# Tuning a minibinder against a YugN-like protein

The target is a YugN-like family protein from Paenibacillus.

Target sequence: MIIENSGLIGLQSELHHLDDAADKVGFVRWQWEYYRATYDLKLTDRTTSSDYFLRLNTRAVEGKLESAHAVLNIEAVYIGRATFPHGLDYESPIPKHILEAAEQKLQQLKSLLA

Starting binder: GIIYKEVNPEEMEEIFKKFSPELKKKVAEKMEKMLKGKILETDIKEGEWEVFILKAGKNSYIVEAIRGREGSAVKVSEEKFRELLEKLKKLQ

In silico complex, binder last:
Amino acid sequence: MIIENSGLIGLQSELHHLDDAADKVGFVRWQWEYYRATYDLKLTDRTTSSDYFLRLNTRAVEGKLESAHAVLNIEAVYIGRATFPHGLDYESPIPKHILEAAEQKLQQLKSLLA
Amino acid sequence: GIIYKEVNPEEMEEIFKKFSPELKKKVAEKMEKMLKGKILETDIKEGEWEVFILKAGKNSYIVEAIRGREGSAVKVSEEKFRELLEKLKKLQ
Repeated sequence: MIIENSGLIGLQSELHHLDDAADKVGFVRWQWEYYRATYDLKLTDRTTSSDYFLRLNTRAVEGKLESAHAVLNIEAVYIGRATFPHGLDYESPIPKHILEAAEQKLQQLKSLLA
Repeated sequence: GIIYKEVNPEEMEEIFKKFSPELKKKVAEKMEKMLKGKILETDIKEGEWEVFILKAGKNSYIVEAIRGREGSAVKVSEEKFRELLEKLKKLQ
């Protein structure tokens, strides 16, 4: 599921600031390369014992992710059922209470980046 | 670090011409799956290239092609994304 109306898409932030804000909200950064970082927040549906990831997809637009002053752009926001190791299942429906929790986390993050 | 450039669709078409036949095939297959709603993001590595493709919204797609320290990205509508796919298929 794509979340288009978070107000986060297109925001640019220095890596150190984004890391700090994201960590306070509960995101964990996953970094495969010098240019792309994924920030994942796990949400657990206790009724089904299913895990969901709220994901920020980011790309370095200045510098590289080894530098605290690299500038990252938030390119997309997703939510989906977690698959091993770091995948998303986009076909499974998102429970309403999980989506509501995700929206609260996104608004918290947005306020910290403002 | 990477020198990131925003490019237009025509510039991305020129970059596609530099892809190996195997990379062209993989990218086209993933673009088709993405248009069908089967995937929202993909990271394709082949030879010296990395191609990252994502659906950022209902009518918003991003294609990023990286070689060495150079990255090129285009943000396009679904219509332009389909045109890029058709151009890529013609290069095969």

Every structure and every effect on binding described here comes from computation, with no experiment behind it.

## 1. What do D43→E and K55→I do to the binder?

Predicted affinity is lower, so the starting design remains the baseline. Binder D43 forms a salt bridge with target R36, while K55 rests against target I2 and hydrogen-bonds through its backbone to Y78. The mutant has no reliable placement on the target, and the two replacements cannot be judged separately.

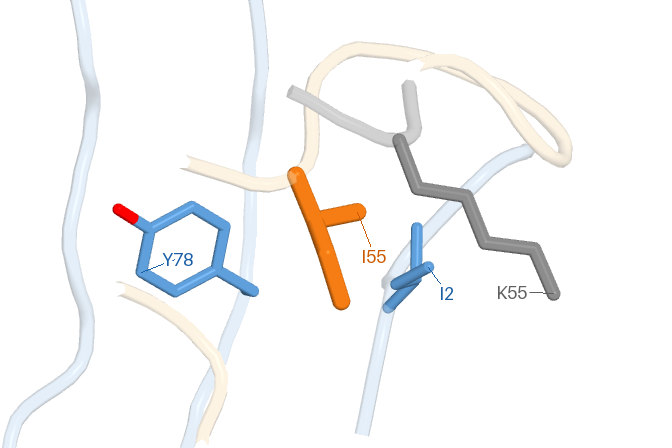
K55→I beside target I2 and Y78, with the old side chain gray, the new one orange and target residues blue. Dashes in these pictures mark polar contacts in a single prediction; a bond that most other predictions lack is treated as absent in the text.

## 2. How does the binder fare with I2→F?

It outperforms the baseline in silico and takes its place. The loop isoleucine lies against target Y35, whereas the phenylalanine only grazes target A60 and G63. These contacts do not explain the gain.

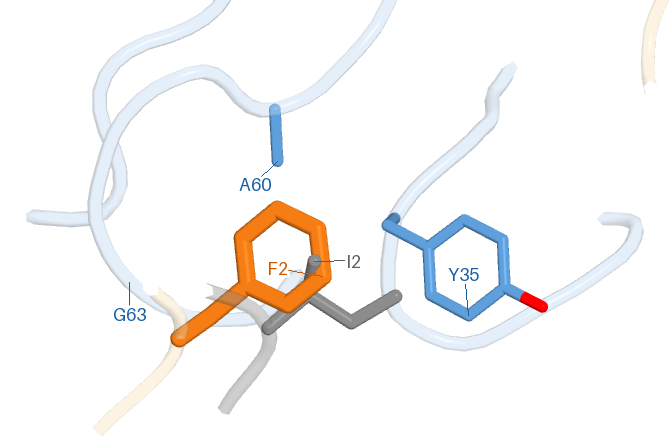
I2→F with target Y35, A60 and G63.

## 3. What follows from E41→D, K55→Q, G57→R and I62→V?

Predicted affinity is about the same, and the baseline stays. The shorter D41 keeps the salt bridge to target R55 but trades hydrogen bonds with N57 and Y90 for one with Y78. Binder R57 adds a salt bridge to target E4. However, V62 loses hold of target E75, and binder positions 40 and 55 lose their backbone bonds to Y78. Gains and losses may cancel.

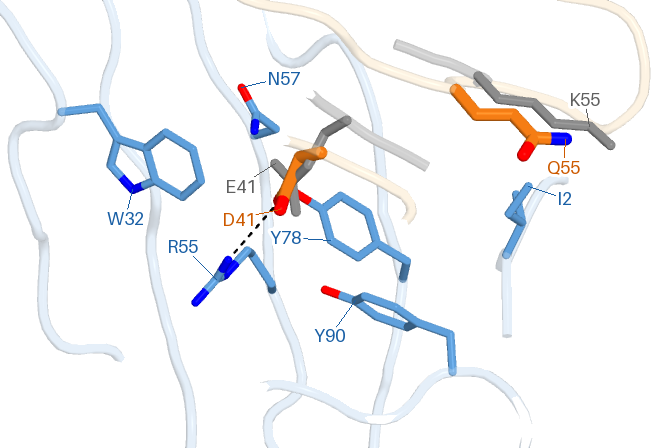
E41→D and K55→Q with target I2, W32, R55, N57, Y78 and Y90.

## 4. Where do F2→M, F52→V, L54→M and K55→E lead?

Predicted affinity is much lower, and none is kept. In the baseline, binder F52 lies against target R36 and K55 against target I2, while F2 and L54 make only glancing contact. No dependable complex emerges for the mutant. Shrinking the ring or reversing the lysine's charge could each contribute.

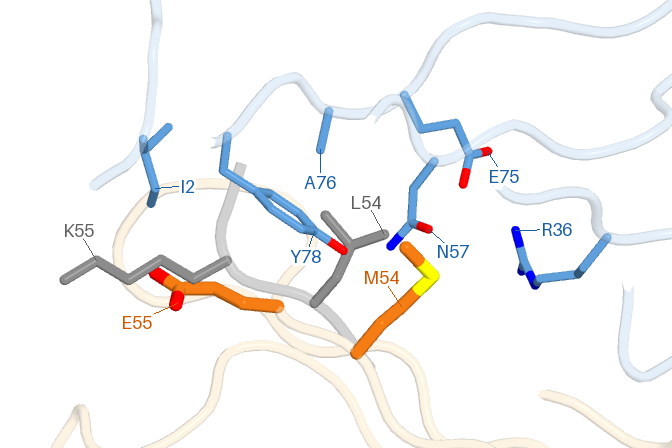
L54→M and K55→E with target I2, R36, N57, E75, A76 and Y78.

## 5. What happens with Y4→F, E41→A, K55→S and E64→V?

The mutant underperforms badly in silico and is dropped. Binder Y4 hydrogen-bonds to target R59, E41 pairs with R55, and E64 pairs with R36 and R59. The replacements strip away all these polar groups and shorten K55, leaving no trustworthy binding mode. Depriving the target's arginines of partners is a plausible cause.

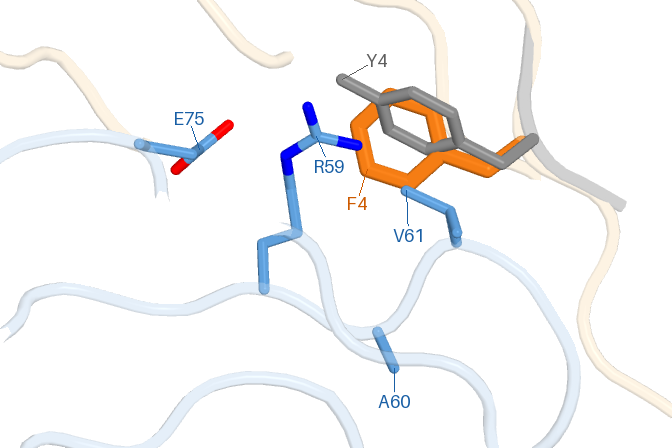
Y4→F, laid onto the baseline's pose, with target R59, A60, V61 and E75.

## 6. What is the effect of Y4→W with L54→M?

Predicted affinity is higher, and both enter the baseline. W4 gives up the tyrosine's hydrogen bond to target R59, but its broader ring covers Y35, R59 and V61 and hydrogen-bonds to the backbone of A60. Binder M54 settles against target E75, and E6 gains a salt bridge with R59. The indole seems well suited to this patch, though the credit is shared.

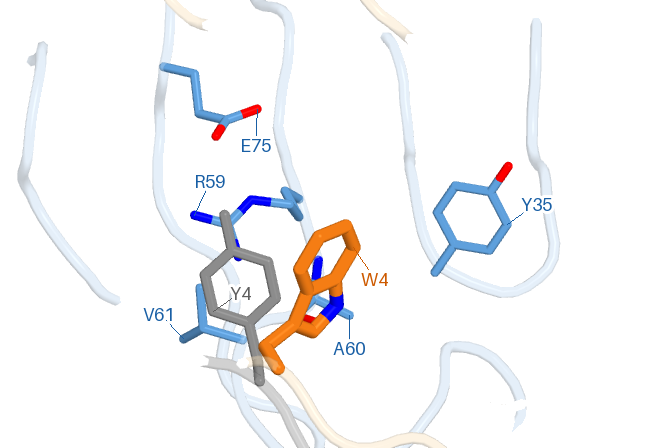
Y4→W with target Y35, R59, A60, V61 and E75.

## 7. How do K38→W and K55→M compare with the baseline?

They underperform by a wide margin in silico and are set aside. Binder position 38 only brushes target E91 either way, and M55 retains the lysine's contacts with target I2 and Y78. The contacts leave this loss unexplained, although two positive charges are gone.

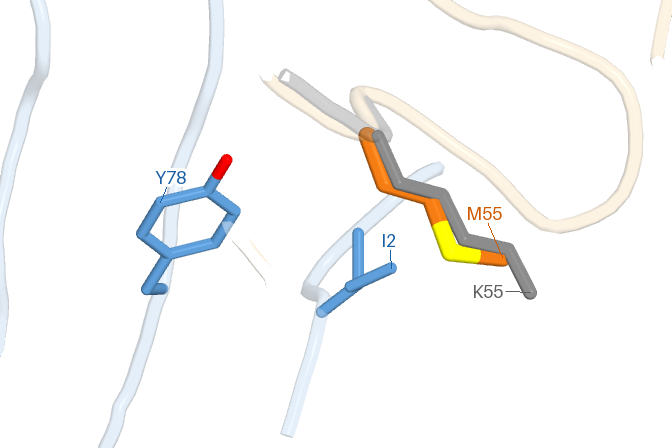
K55→M with target I2 and Y78.

## 8. What comes of E6→W, L40→V, A56→M and G57→N?

The baseline stands, because the mutant's predicted affinity is lower. Binder W6 cannot form the salt bridge to target R59. V40 still touches target I2, Y78 and Y90 but loses the backbone bond to Y78. New contacts, from binder M56 to target E75 and binder N57 to target E4, apparently fail to compensate.

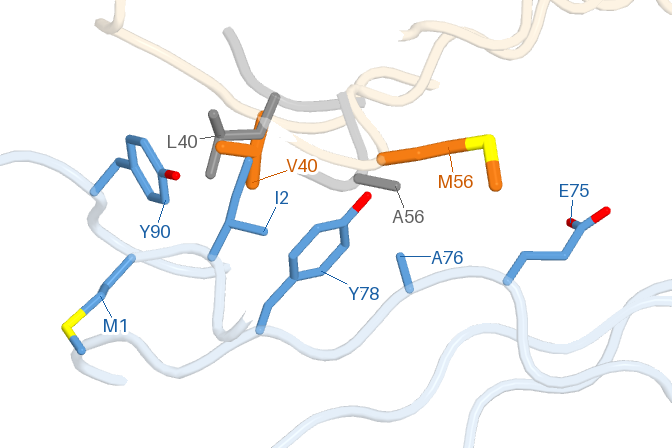
L40→V and A56→M with target M1, I2, E75, A76, Y78 and Y90.

## 9. How does the pair G57→D and E64→K perform?

It underperforms severely in silico and is discarded. Binder G57 sits near target E4, and binder E64 forms a salt bridge with target R59. Each replacement would put like charges together, which may be why the mutant finds no convincing fit.

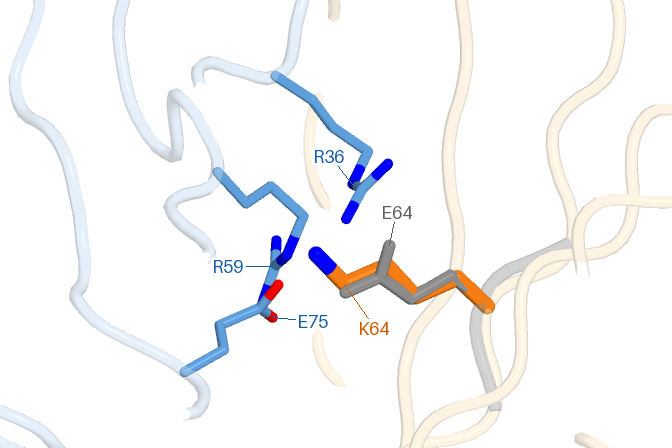
E64→K, laid onto the baseline's pose, with target R36, R59 and E75.

## 10. What does E41→K do on its own?

Predicted affinity is far lower, so the glutamate stays. From the binder's second strand, E41 pairs with target R55, hydrogen-bonds to N57 and Y90, and leans on Y78. With lysine, the complex cannot be modelled with confidence. A positive side chain probably repels R55, and it cannot accept hydrogen bonds as a carboxylate does.

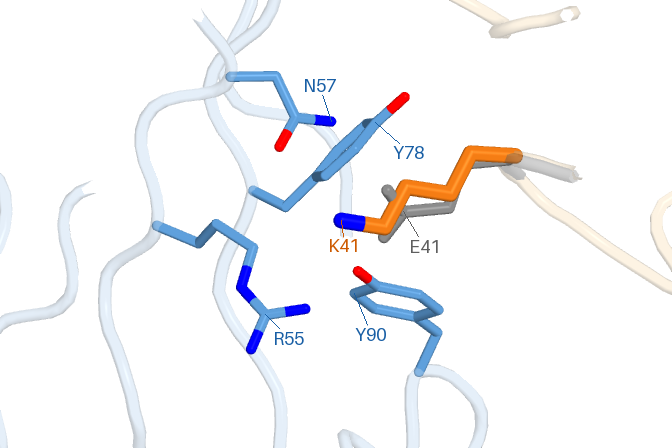
E41→K, laid onto the baseline's pose, with target R55, N57, Y78 and Y90.

## 11. What results from W4→Q, L40→W, F52→K and K55→V?

The mutant heavily underperforms in silico, leaving the baseline unchanged. Binder Q4 lacks the ring that covers target Y35, R59 and V61, and K52 would bring positive charge to target R36. W40 adds bulk where leucine already meets the target, and V55 shortens the side chain beside target I2. The mutant's placement is uncertain, and any of these could be responsible.

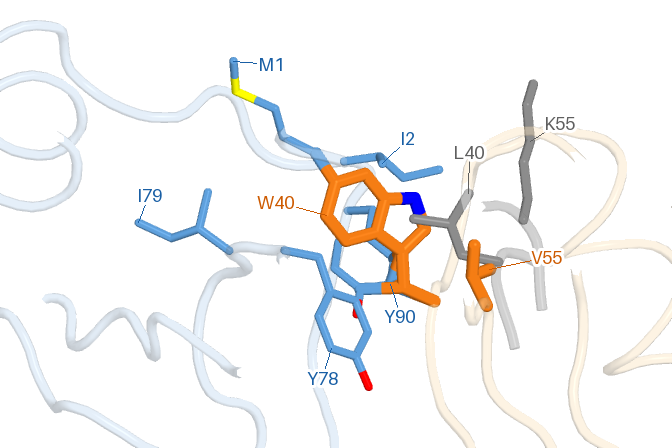
L40→W and K55→V with target M1, I2, Y78, I79 and Y90.

## 12. What changes with E50→N and G57→A?

Predicted affinity is higher, making this mutant the baseline. Binder N50 keeps the hydrogen bond to target Y35 without placing a negative charge near E33. A57 adds a methyl group against target E4, and binder E64 now pairs with R36 as well as R59. Less repulsion and closer packing may both help.

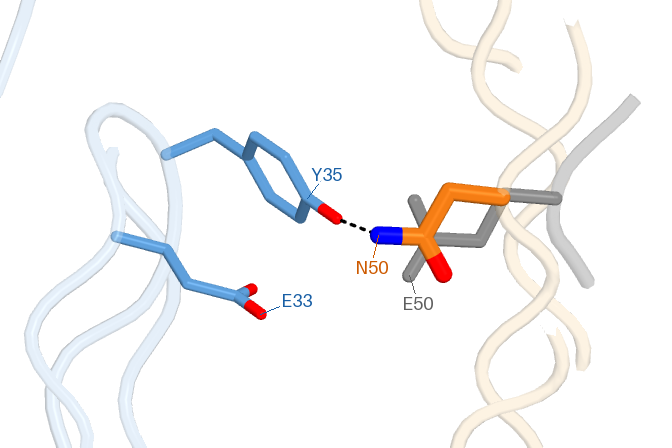
E50→N with target E33 and Y35.

## 13. How do F2→I, D43→E, M54→L and S72→E fare together?

They outperform the baseline in silico and are all carried forward. The longer binder E43 reaches target Y35 for a hydrogen bond, though it remains near E33. L54 touches target E75 as methionine does, E72 makes no lasting contact, and binder I2 loosens the contact with target Y34 and Y35. The new bond may help, but D43→E also appears in the first mutant, so its value may depend on context.

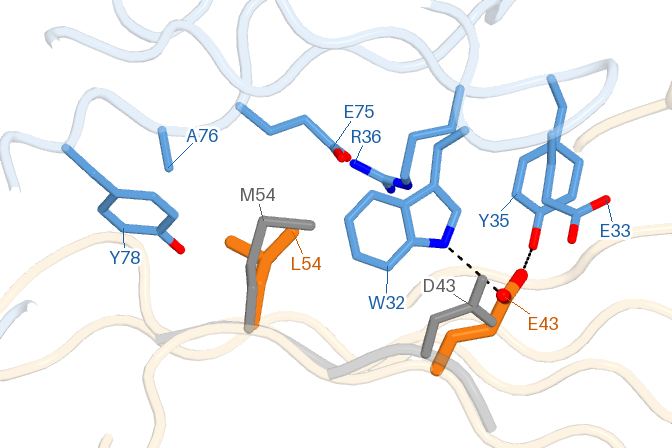
M54→L and D43→E with target W32, E33, Y35, R36, E75, A76 and Y78.

## 14. What is the outcome of L40→V with E64→S?

Predicted affinity is sharply lower, and neither is adopted. Binder V40 preserves the leucine's contacts, this time including the backbone bond to target Y78. The short, neutral S64 loses the salt bridges to target R36 and R59, making it the likelier cause.

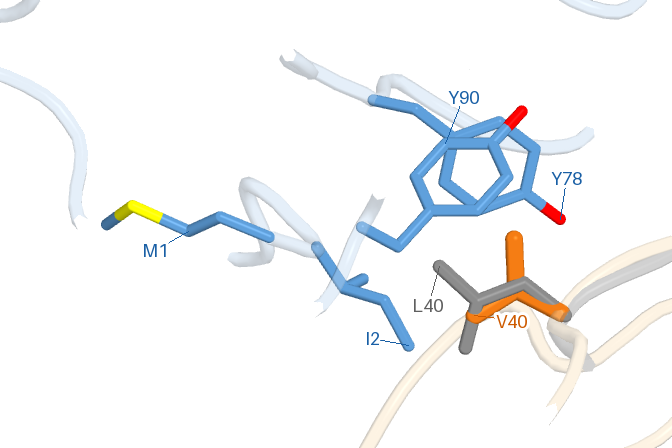
L40→V with target M1, I2, Y78 and Y90.

## 15. What does E64→K do by itself?

It greatly underperforms in silico, and the baseline holds. Binder E64 pairs with target R36 and R59 despite lying near E75. Lysine might suit E75, but it would face both arginines, and no credible complex results. Together with the valine and serine mutants, this suggests that the position needs negative charge.

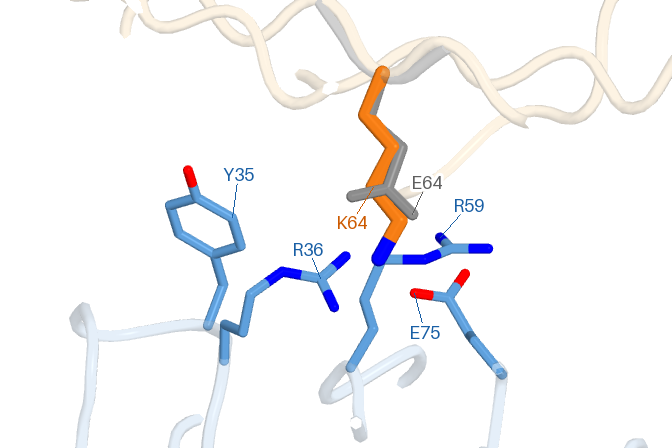
E64→K, laid onto the baseline's pose, with target Y35, R36, R59 and E75.

## 16. How does the binder respond to W4→Y and E41→D?

Its predicted affinity is much lower, so both are rejected. Binder Y4 loses the contact with target V61 and the bond to A60's backbone. D41 retains target R55 and N57 but no longer bonds to Y90, and binder E6 parts from R59. Since D41 also appears in the third mutant without a net loss, the smaller ring may matter more, though this pair cannot settle it.

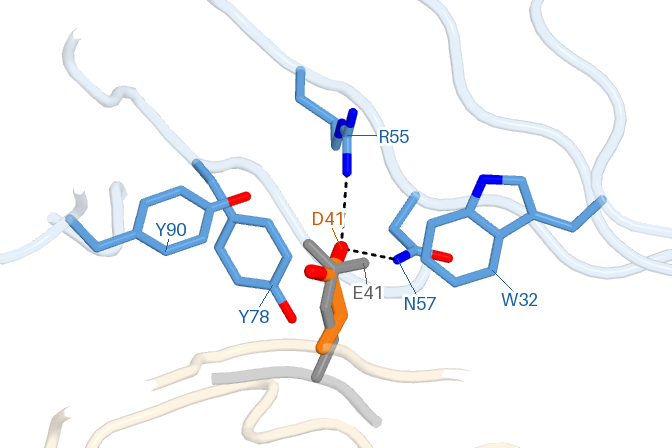
E41→D with target W32, R55, N57, Y78 and Y90.

## 17. What difference does K36→E make?

The mutant outperforms the baseline in silico and replaces it. Position 36, in the binder's second helix, has no stable target contact with either side chain. Binder E41 gains packing against target W32 and Y90, so the effect may be indirect, but its cause is unclear.

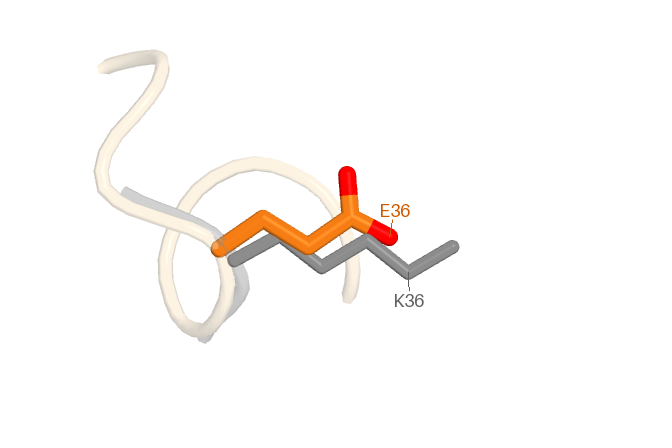
K36→E, with no target residue close enough to be drawn.

## What does this target want from a binder?

The best design carries Y4→W, K36→E, D43→E, E50→N, G57→A and S72→E. Its predicted affinity is far higher than the starting design's, and its interface is modelled with confidence.

Final binder: GIIWKEVNPEEMEEIFKKFSPELKKKVAEKMEKMLEGKILETEIKEGEWNVFILKAAKNSYIVEAIRGREGEAVKVSEEKFRELLEKLKKLQ

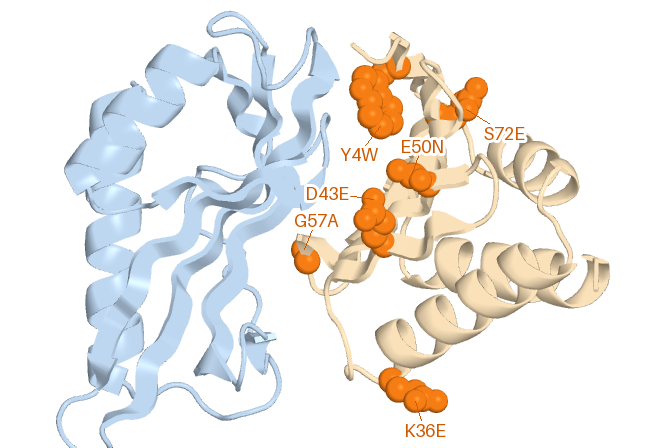
The final complex, with the target pale blue, the binder pale orange and side chains that differ from the start as orange spheres.

The predictions most clearly favor acidic side chains facing the target's arginines: binder E41 at R55, and E64 between R36 and R59, supported by E6. They also favor a broad aromatic ring at binder position 4, where tryptophan covers target Y35, R59 and V61.

The modelled interface further rests on binder L40 and K55, which pack against target I2 and bond to Y78 through their backbones, and on F52 against target W32 and R36. Near the target's acidic residues, it favors binder K45 and a neutral position 50 beside E33, and alanine at 57 beside E4. These preferences are less certain because none is tested alone.

The predictions argue most strongly against positive charge at binder positions 41 and 64. They also discourage a neutral residue at 64, a smaller side chain at 4, and replacing K55, since no mutant lacking that lysine improves on its baseline.